User: The target is ubiquitin-like small modifier protein 1 from Methanoculleus.

Target sequence: MQTTGEGGTITVRVRTFAMLRKALPAEEDLVLPAGSNLGDLLDQLTARCPGAADLIFAPEGGLRRYINILKNGRNIHFSGGLETPLEDGDTVAIFPPAGGG

Starting minibinder sequence: GLNLNLDPKKDPSFSWASKQGIEVFIDKEGDRYDIAILHGGYAEELTVSVTRVPLGSVRETAIKLAKKMNISPKEVLDLIFNPQ

Folding the sequences together gives this model.
């Protein structure tokens, strides 16, 4: 069984939508240590842009309600949430709660 | 045409949700528009389609995506053009 650290770094494509585009680019590549999870990715994104943190995280911790985060088109809720493992070449799409108009 | 708020002083992004779990996101990116349609947002399996098109193609593309996803094109168009 392989453990963490064997690949050095991974590159993950991040896509954002709606209100998130006020704080983050529509698309960007992030470089993370091999073995990183979704929580690590979100921490890196929001450390750069505190306004994005308010759109992604609840004040009490964890993800805001009704946010949809997809890894390669599949909702991370069913793959471990913030602990969802990431691999080189993954695409993560972040959809904030949909608004009315 | 499409009645989007394209004023630079206002949010260039629009999103709508139906109670049936259809969510539509339209984001202006340069001279193109990203259209994302999510279906089943309350279910463990979420269907998504995302594409980038010129303004003149937004309506046609929304219809095409709705058909591909087996959801009502009318319902998607109503979300985009007749939001509540």

All structures and binding outcomes here are computed predictions, not measurements.

Taking the starting design as the baseline, which binds more strongly, the baseline or its Glu44Arg variant?

Expert: Neither; they look about equivalent in the predictions. Glu44, on the binder's fourth strand, rests against target Phe78, whereas arginine only grazes that ring. Binder Glu45 gains contact with target Arg74, which may offset the loss. The baseline stays.

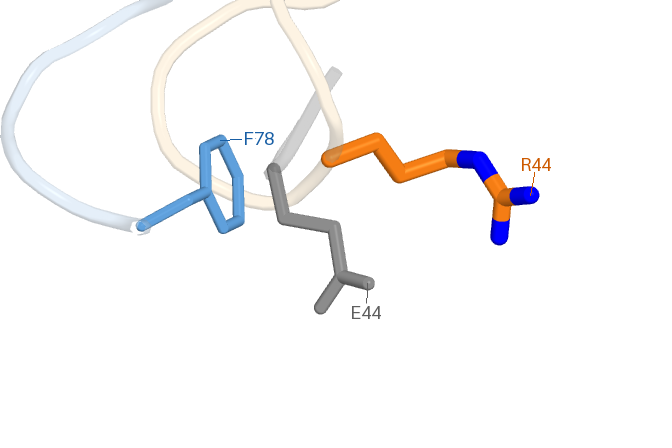
Glu44Arg beside target Phe78, with the old side chain in gray, the new one in orange and target residues in blue. In every panel, a dashed line is a polar contact in that particular model; the description keeps to bonds found in a majority of the models.

User: Is binding worse or better with Leu46Ser and Arg52Asn?

Expert: Far worse, by prediction, so neither is kept. Binder Leu46, on strand four, lightly brushes target Asn68, Leu70, Gly73 and Asn75. Binder Arg52, in a loop, forms a salt bridge with target Glu27 but also lies near the target's positive Arg15 and Arg21. The variant cannot be placed reliably on the target, so its contacts offer no explanation, and either mutation could be responsible.

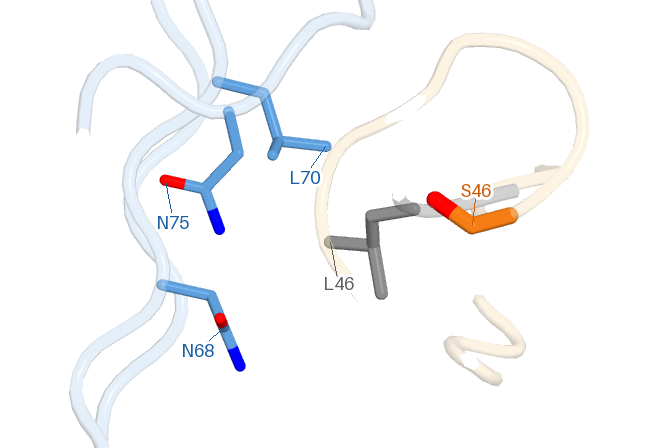
Leu46Ser overlaid on the earlier design's pose, with target Asn68, Leu70 and Asn75.

User: Should Asp34Glu be avoided?

Expert: Not necessarily; it is predicted to be roughly neutral. Asp34, on the binder's third strand, pairs with target Arg21, and the longer glutamate reaches target Arg15 as well. Elsewhere, binder Trp16 and Val50 lose their packing against target Gly101 and Phe17, respectively, while binder Arg52 moves clear of the like charge on Arg21. The gains and losses may cancel, and the baseline is unchanged.

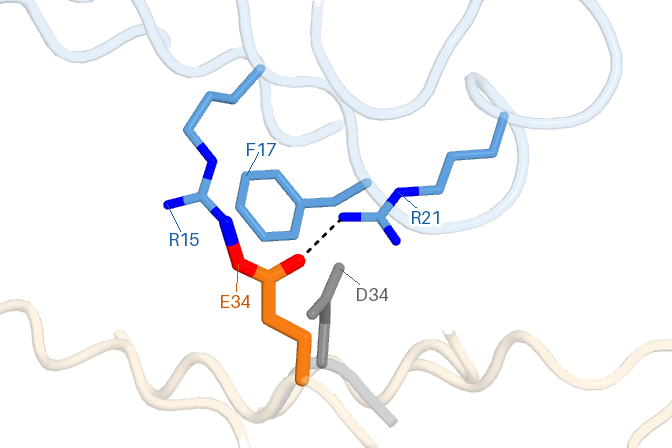
Asp34Glu with target Arg15, Phe17 and Arg21.

User: How does Pro12Ala with Glu45Ser rank against the baseline?

Expert: The variant is predicted to bind more strongly and becomes the baseline. Binder position 12, in a loop, has no steady target contact before or after. On strand four, Glu45 has none either, but Ser45 hydrogen bonds to target Arg15.

The pose also shifts. Binder Phe25 gains packing against target Pro96, binder Asp34 adds a salt bridge to target Arg15, and binder Gly41 forms a backbone hydrogen bond with target Asn75. Binder Leu38, Glu44 and Val48 give up contacts with target Asn68, Phe78 and Leu70, respectively. The new seating may explain the gain, but neither mutation can be credited alone.

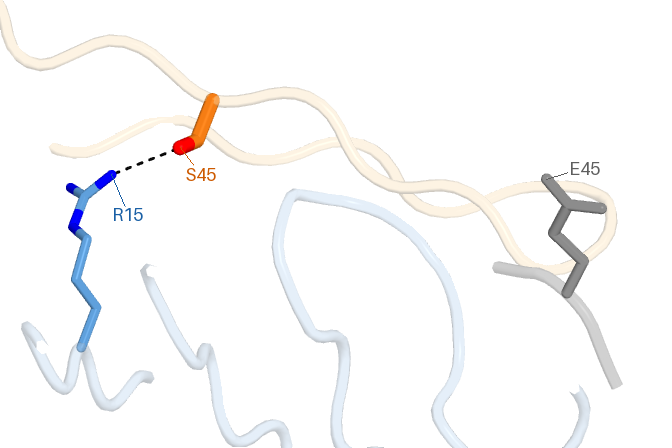
Glu45Ser with target Arg15, the old binder overlaid on the new pose.

User: Is binding worse or better with Asp27Gly?

Expert: Much worse in the prediction, so Asp27 stays. From the binder's second strand, this aspartate lies against target Phe17 and Arg21 and hydrogen bonds to the backbone of target Ala18. Glycine has no side chain to do this and hardly reaches Arg21, and binder Glu29 also loses its salt bridge to that arginine. This suggests that Asp27 anchors this part of the interface.

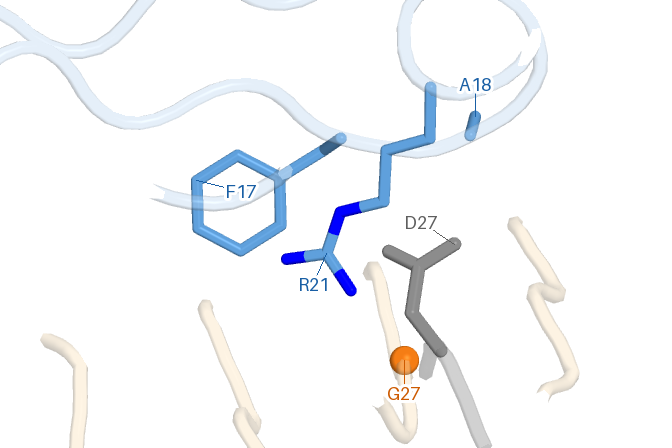
Asp27Gly with target Phe17, Ala18 and Arg21.

User: Should the combination of Glu29Arg, His39Tyr and Ser45Ile be avoided?

Expert: No, it boosts predicted binding, and all three enter the baseline. Binder Ile45 trades serine's hydrogen bond for packing against target Phe17 and Phe95, an aromatic surface suited to a branched hydrophobic side chain. Binder Leu38 also gains contact with target Leu70.

On strand two, Glu29Arg gives up the salt bridge to target Arg21 and meets target Ala26, despite the nearby positive charges of target Arg15 and Arg21. Binder position 39, on strand three, has no stable contact with either side chain. The added hydrophobic packing is a plausible cause, though it is not tested separately.

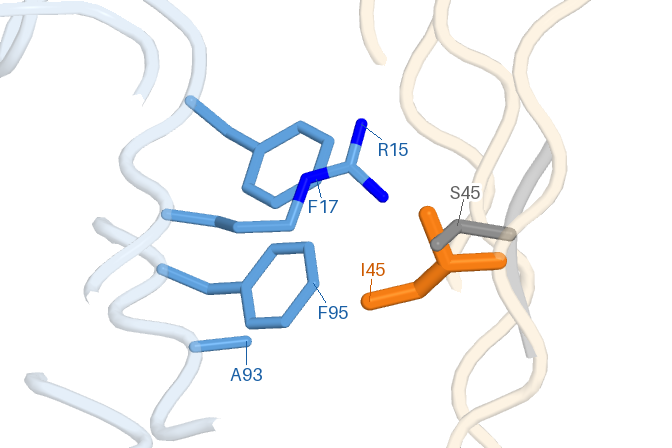
Ser45Ile with target Arg15, Phe17, Ala93 and Phe95.

User: Which binds more strongly, the baseline or a variant with Glu23Ile and Asp27Glu?

Expert: The baseline, by a wide predicted margin, so it stands. On strand two, binder Glu23 sits against target Ala98, whereas isoleucine only skims target Ala98 and Asn68. Glutamate at binder position 27 keeps the hydrogen bond to target Ala18 and the packing against target Arg21, even adding a salt bridge there, but loses target Phe17. Close fit may matter more than the extra charge pair, although the two mutations' effects cannot be separated.

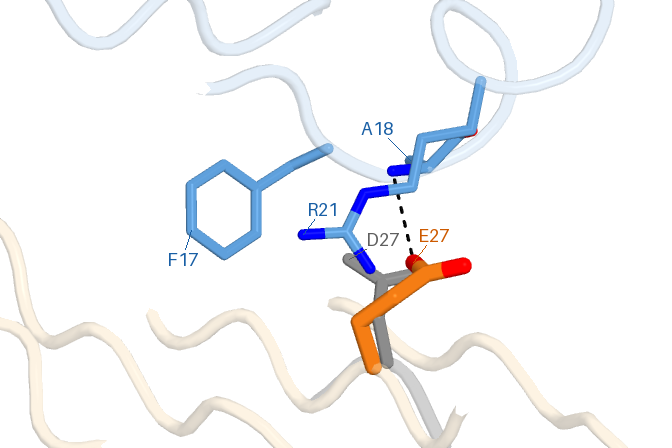
Asp27Glu with target Phe17, Ala18 and Arg21.

User: Do Leu38Gly and Ile45Phe make binding worse or better?

Expert: Predicted binding is far worse, and both are discarded. In the baseline, Leu38 on strand three covers target Leu70 and Phe95, while binder Ile45 meets target Phe17 and Phe95. No dependable pose emerges for the variant. Glycine could leave a gap and phenylalanine could crowd the aromatic patch, but both ideas are inferences.

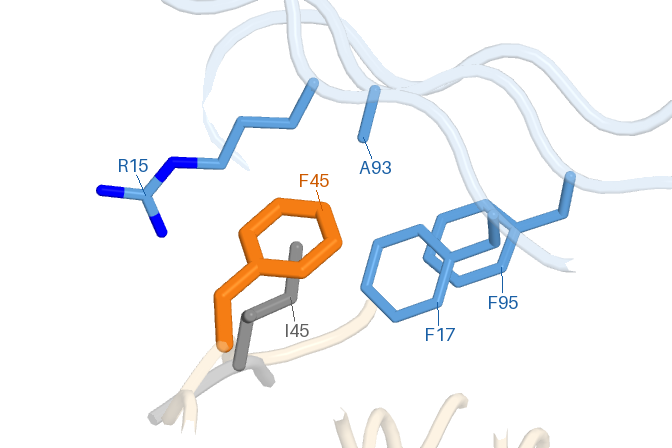
Ile45Phe with target Arg15, Phe17, Ala93 and Phe95.

User: Should Phe25Leu be avoided?

Expert: Yes, predicted binding drops sharply, so Phe25 stays. Its ring extends from the binder's second strand across target Phe17, Ala18, Phe95, Pro96 and Ala98. With leucine, the binder has no reliable placement. Since this is the only mutation, hydrophobic character alone seems insufficient, and the broad, flat ring probably matters.

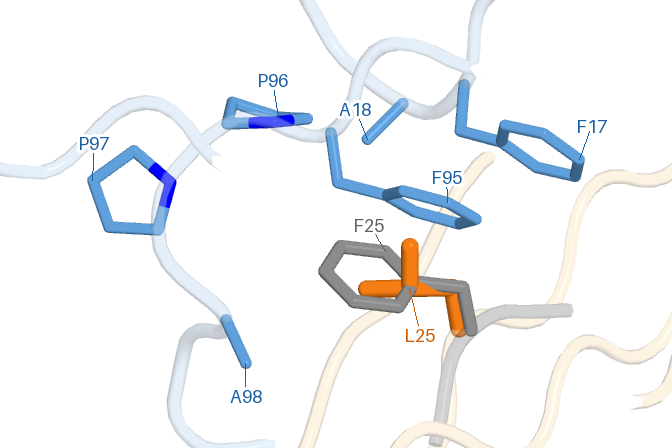
Phe25Leu overlaid on the earlier design's pose, with target Phe17, Ala18, Phe95, Pro96, Pro97 and Ala98.

User: Rank Asp11Pro against the baseline: which binds more strongly?

Expert: The variant appears stronger in the predictions and becomes the baseline. Neither residue at this binder loop position makes steady contact with the target. Elsewhere, binder Arg29 gains a salt bridge with target Glu27, and binder Ile45 loses contact with target Phe95. Proline may stiffen the loop in a useful shape, but the contacts do not settle the cause.

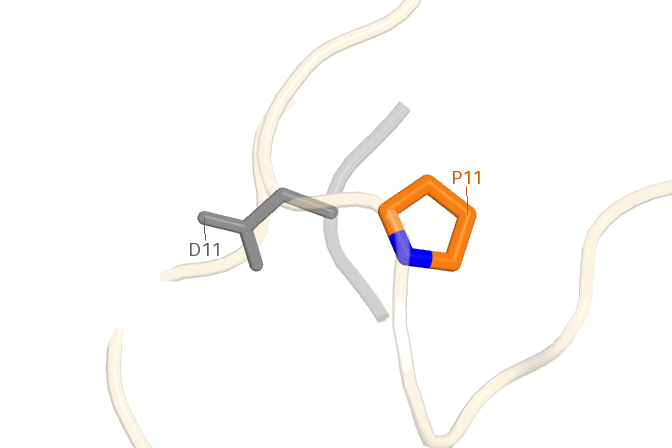
Asp11Pro, with the old binder overlaid on the new pose and no target residue close enough to draw.

User: Is binding worse or better with Asp27Ile?

Expert: It is predicted to be much worse, and the baseline holds. Isoleucine's side chain cannot reproduce aspartate's hydrogen bond to target Ala18, and it offers no negative charge beside target Arg21. Those are likely reasons, though the variant yields no trustworthy pose in which to check them.

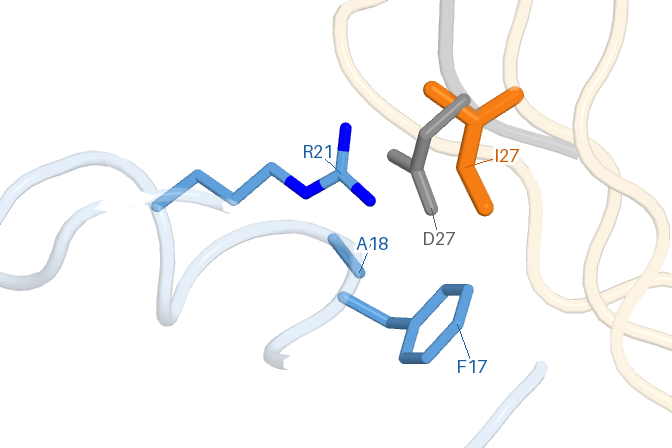
Asp27Ile overlaid on the earlier design's pose, with target Phe17, Ala18 and Arg21.

User: Should Asp27Glu together with Ile45Tyr be avoided?

Expert: Yes, computed binding falls steeply, so neither is carried forward. Binder Asp27 and Ile45 both rest against target Phe17, and both replacements are larger, so crowding is possible. The variant's placement is too uncertain to confirm that. Both variants containing Asp27Glu fare poorly, but each includes another mutation.

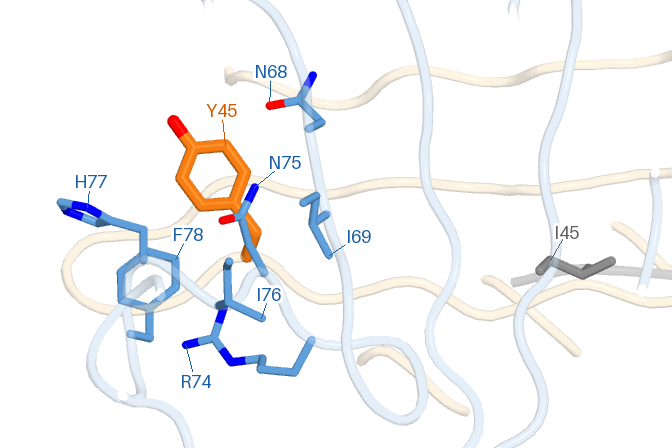
Ile45Tyr overlaid on the earlier design's pose, with target Asn68, Ile69 and Arg74 through Phe78.

User: How does Asp27His with Tyr42His rank against the baseline?

Expert: The baseline is expected to bind far more strongly and is retained. The variant replaces the binder's small acid beside target Phe17, Ala18 and Arg21 with a ring, and shrinks the strand-four residue that leans on target Arg74. It has no well-defined pose. Losing Asp27 would fit the earlier results, though Tyr42His may contribute.

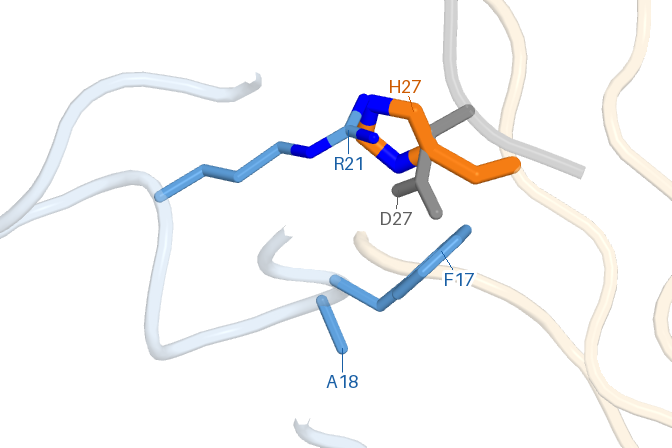
Asp27His with target Phe17, Ala18 and Arg21.

User: Is binding worse or better with Arg29Lys?

Expert: Worse, according to the prediction, so Arg29 stays. This binder arginine touches target Ala26 and pairs with target Glu27, whereas lysine holds no steady contact. Binder Asp34 also loses packing against target Arg21, and binder Arg32 comes near the like charge of target Arg15. Since the charge at position 29 is unchanged, arginine's reach and broad hydrogen-bonding tip may make the difference.

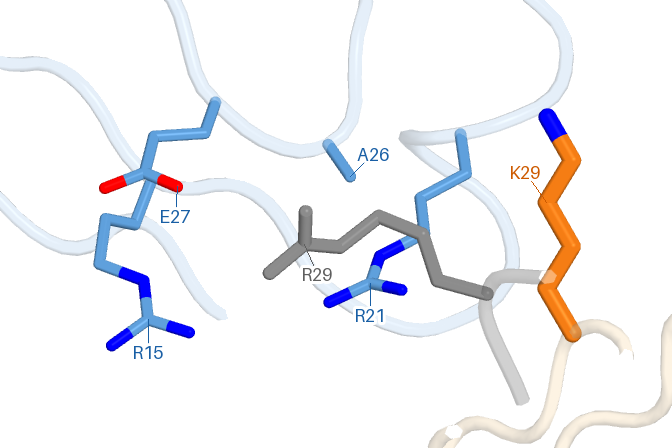
Arg29Lys with target Arg15, Arg21, Ala26 and Glu27.

User: Should a variant with Ser15Arg, Glu23Lys and Phe25Asn be avoided?

Expert: Yes, modelled binding drops greatly, and the baseline stays. On the binder's first strand, Ser15 contacts target Ala98 and hydrogen bonds to the backbone of target Gly99; arginine does neither. Binder Lys23 leaves Ala98 and only brushes target Asn68, while binder Asn25 retains just target Phe95 from the ring's former partners. Binder Ala36 and Leu38 also lose target Phe17 and Leu70, respectively. Given Phe25Leu, removing the ring might be enough, but all three mutations cost contacts.

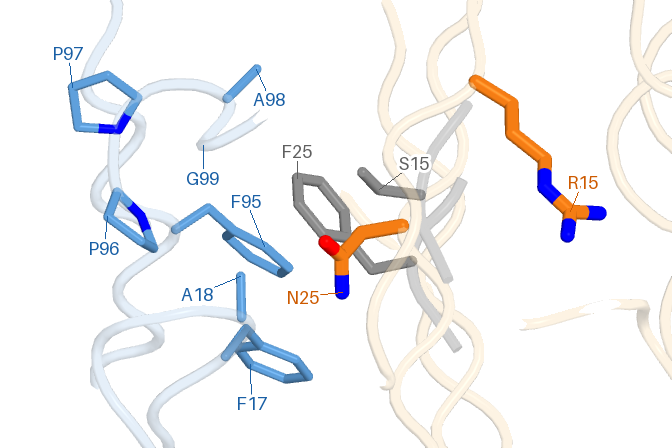
Phe25Asn and Ser15Arg with target Phe17, Ala18 and Phe95 through Gly99.

User: Which binds more strongly, the baseline or a variant with Ala17Gly, Glu23Ser and Tyr42Phe?

Expert: The baseline is predicted to be stronger, so none is kept. Binder position 17, on strand one, only grazes the target around Ala98 either way, and binder Phe42 preserves tyrosine's packing against target Arg74. The shorter Ser23, however, scarcely reaches Ala98. Binder Asp34 and Leu38 lose packing against target Arg21 and Leu70, respectively, although binder Ile45 regains target Phe95. The losses may outweigh that gain, with no single mutation clearly responsible.

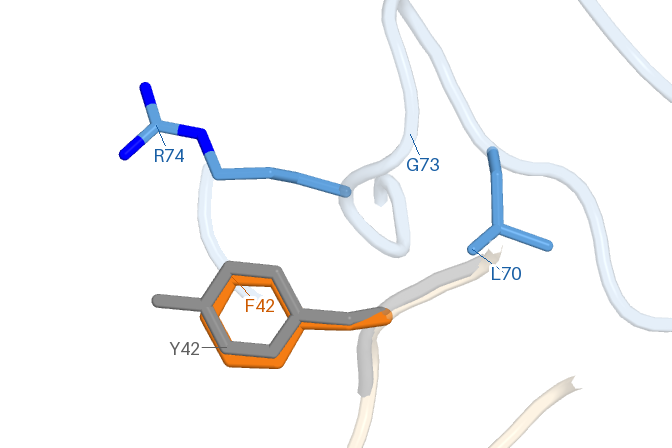
Tyr42Phe with target Leu70, Gly73 and Arg74.

User: Which design is best overall?

Expert: The design carrying Asp11Pro, Pro12Ala, Glu29Arg, His39Tyr and Glu45Ile, the last reached by way of serine. It is predicted to bind far better than the starting design, and its interface is modelled with confidence.

Final sequence: GLNLNLDPKKPASFSWASKQGIEVFIDKRGDRYDIAILYGGYAEILTVSVTRVPLGSVRETAIKLAKKMNISPKEVLDLIFNPQ

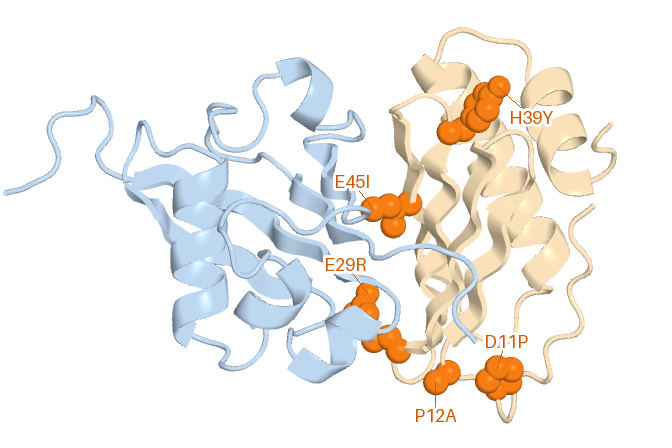
The final complex, with the target in pale blue, the binder in pale orange and side chains that differ from the start as orange spheres.

User: What does this target want from a binder?

Expert: The predictions favor strands that cover target Phe17, Phe95 and Leu70 with closely fitting nonpolar side chains: an aromatic ring at binder position 25, a small alanine at 36, leucine at 38 and isoleucine at 45. Beside that patch, they favor a short acid, binder Asp27, bonded to the backbone of target Ala18.

Around this core, binder Asp34 pairs with target Arg15 and Arg21, binder Thr47 hydrogen bonds to that same Arg15, and binder Arg29 reaches target Glu27. Binder Ser15 and Glu23 hold the target's tail near Ala98. Binder Gly41 and Ala43 make backbone hydrogen bonds along target Gly73 to Asn75, with the ring of binder Tyr42 against target Arg74. Proline is favored at binder position 11 even without direct contact.

The clearest changes to avoid are replacing Asp27 or removing the Phe25 ring, followed by swapping Arg29 for lysine. The predictions also disfavor replacing Glu23, stripping Leu38 or putting an aromatic ring at 45, though that evidence comes only from combined mutations.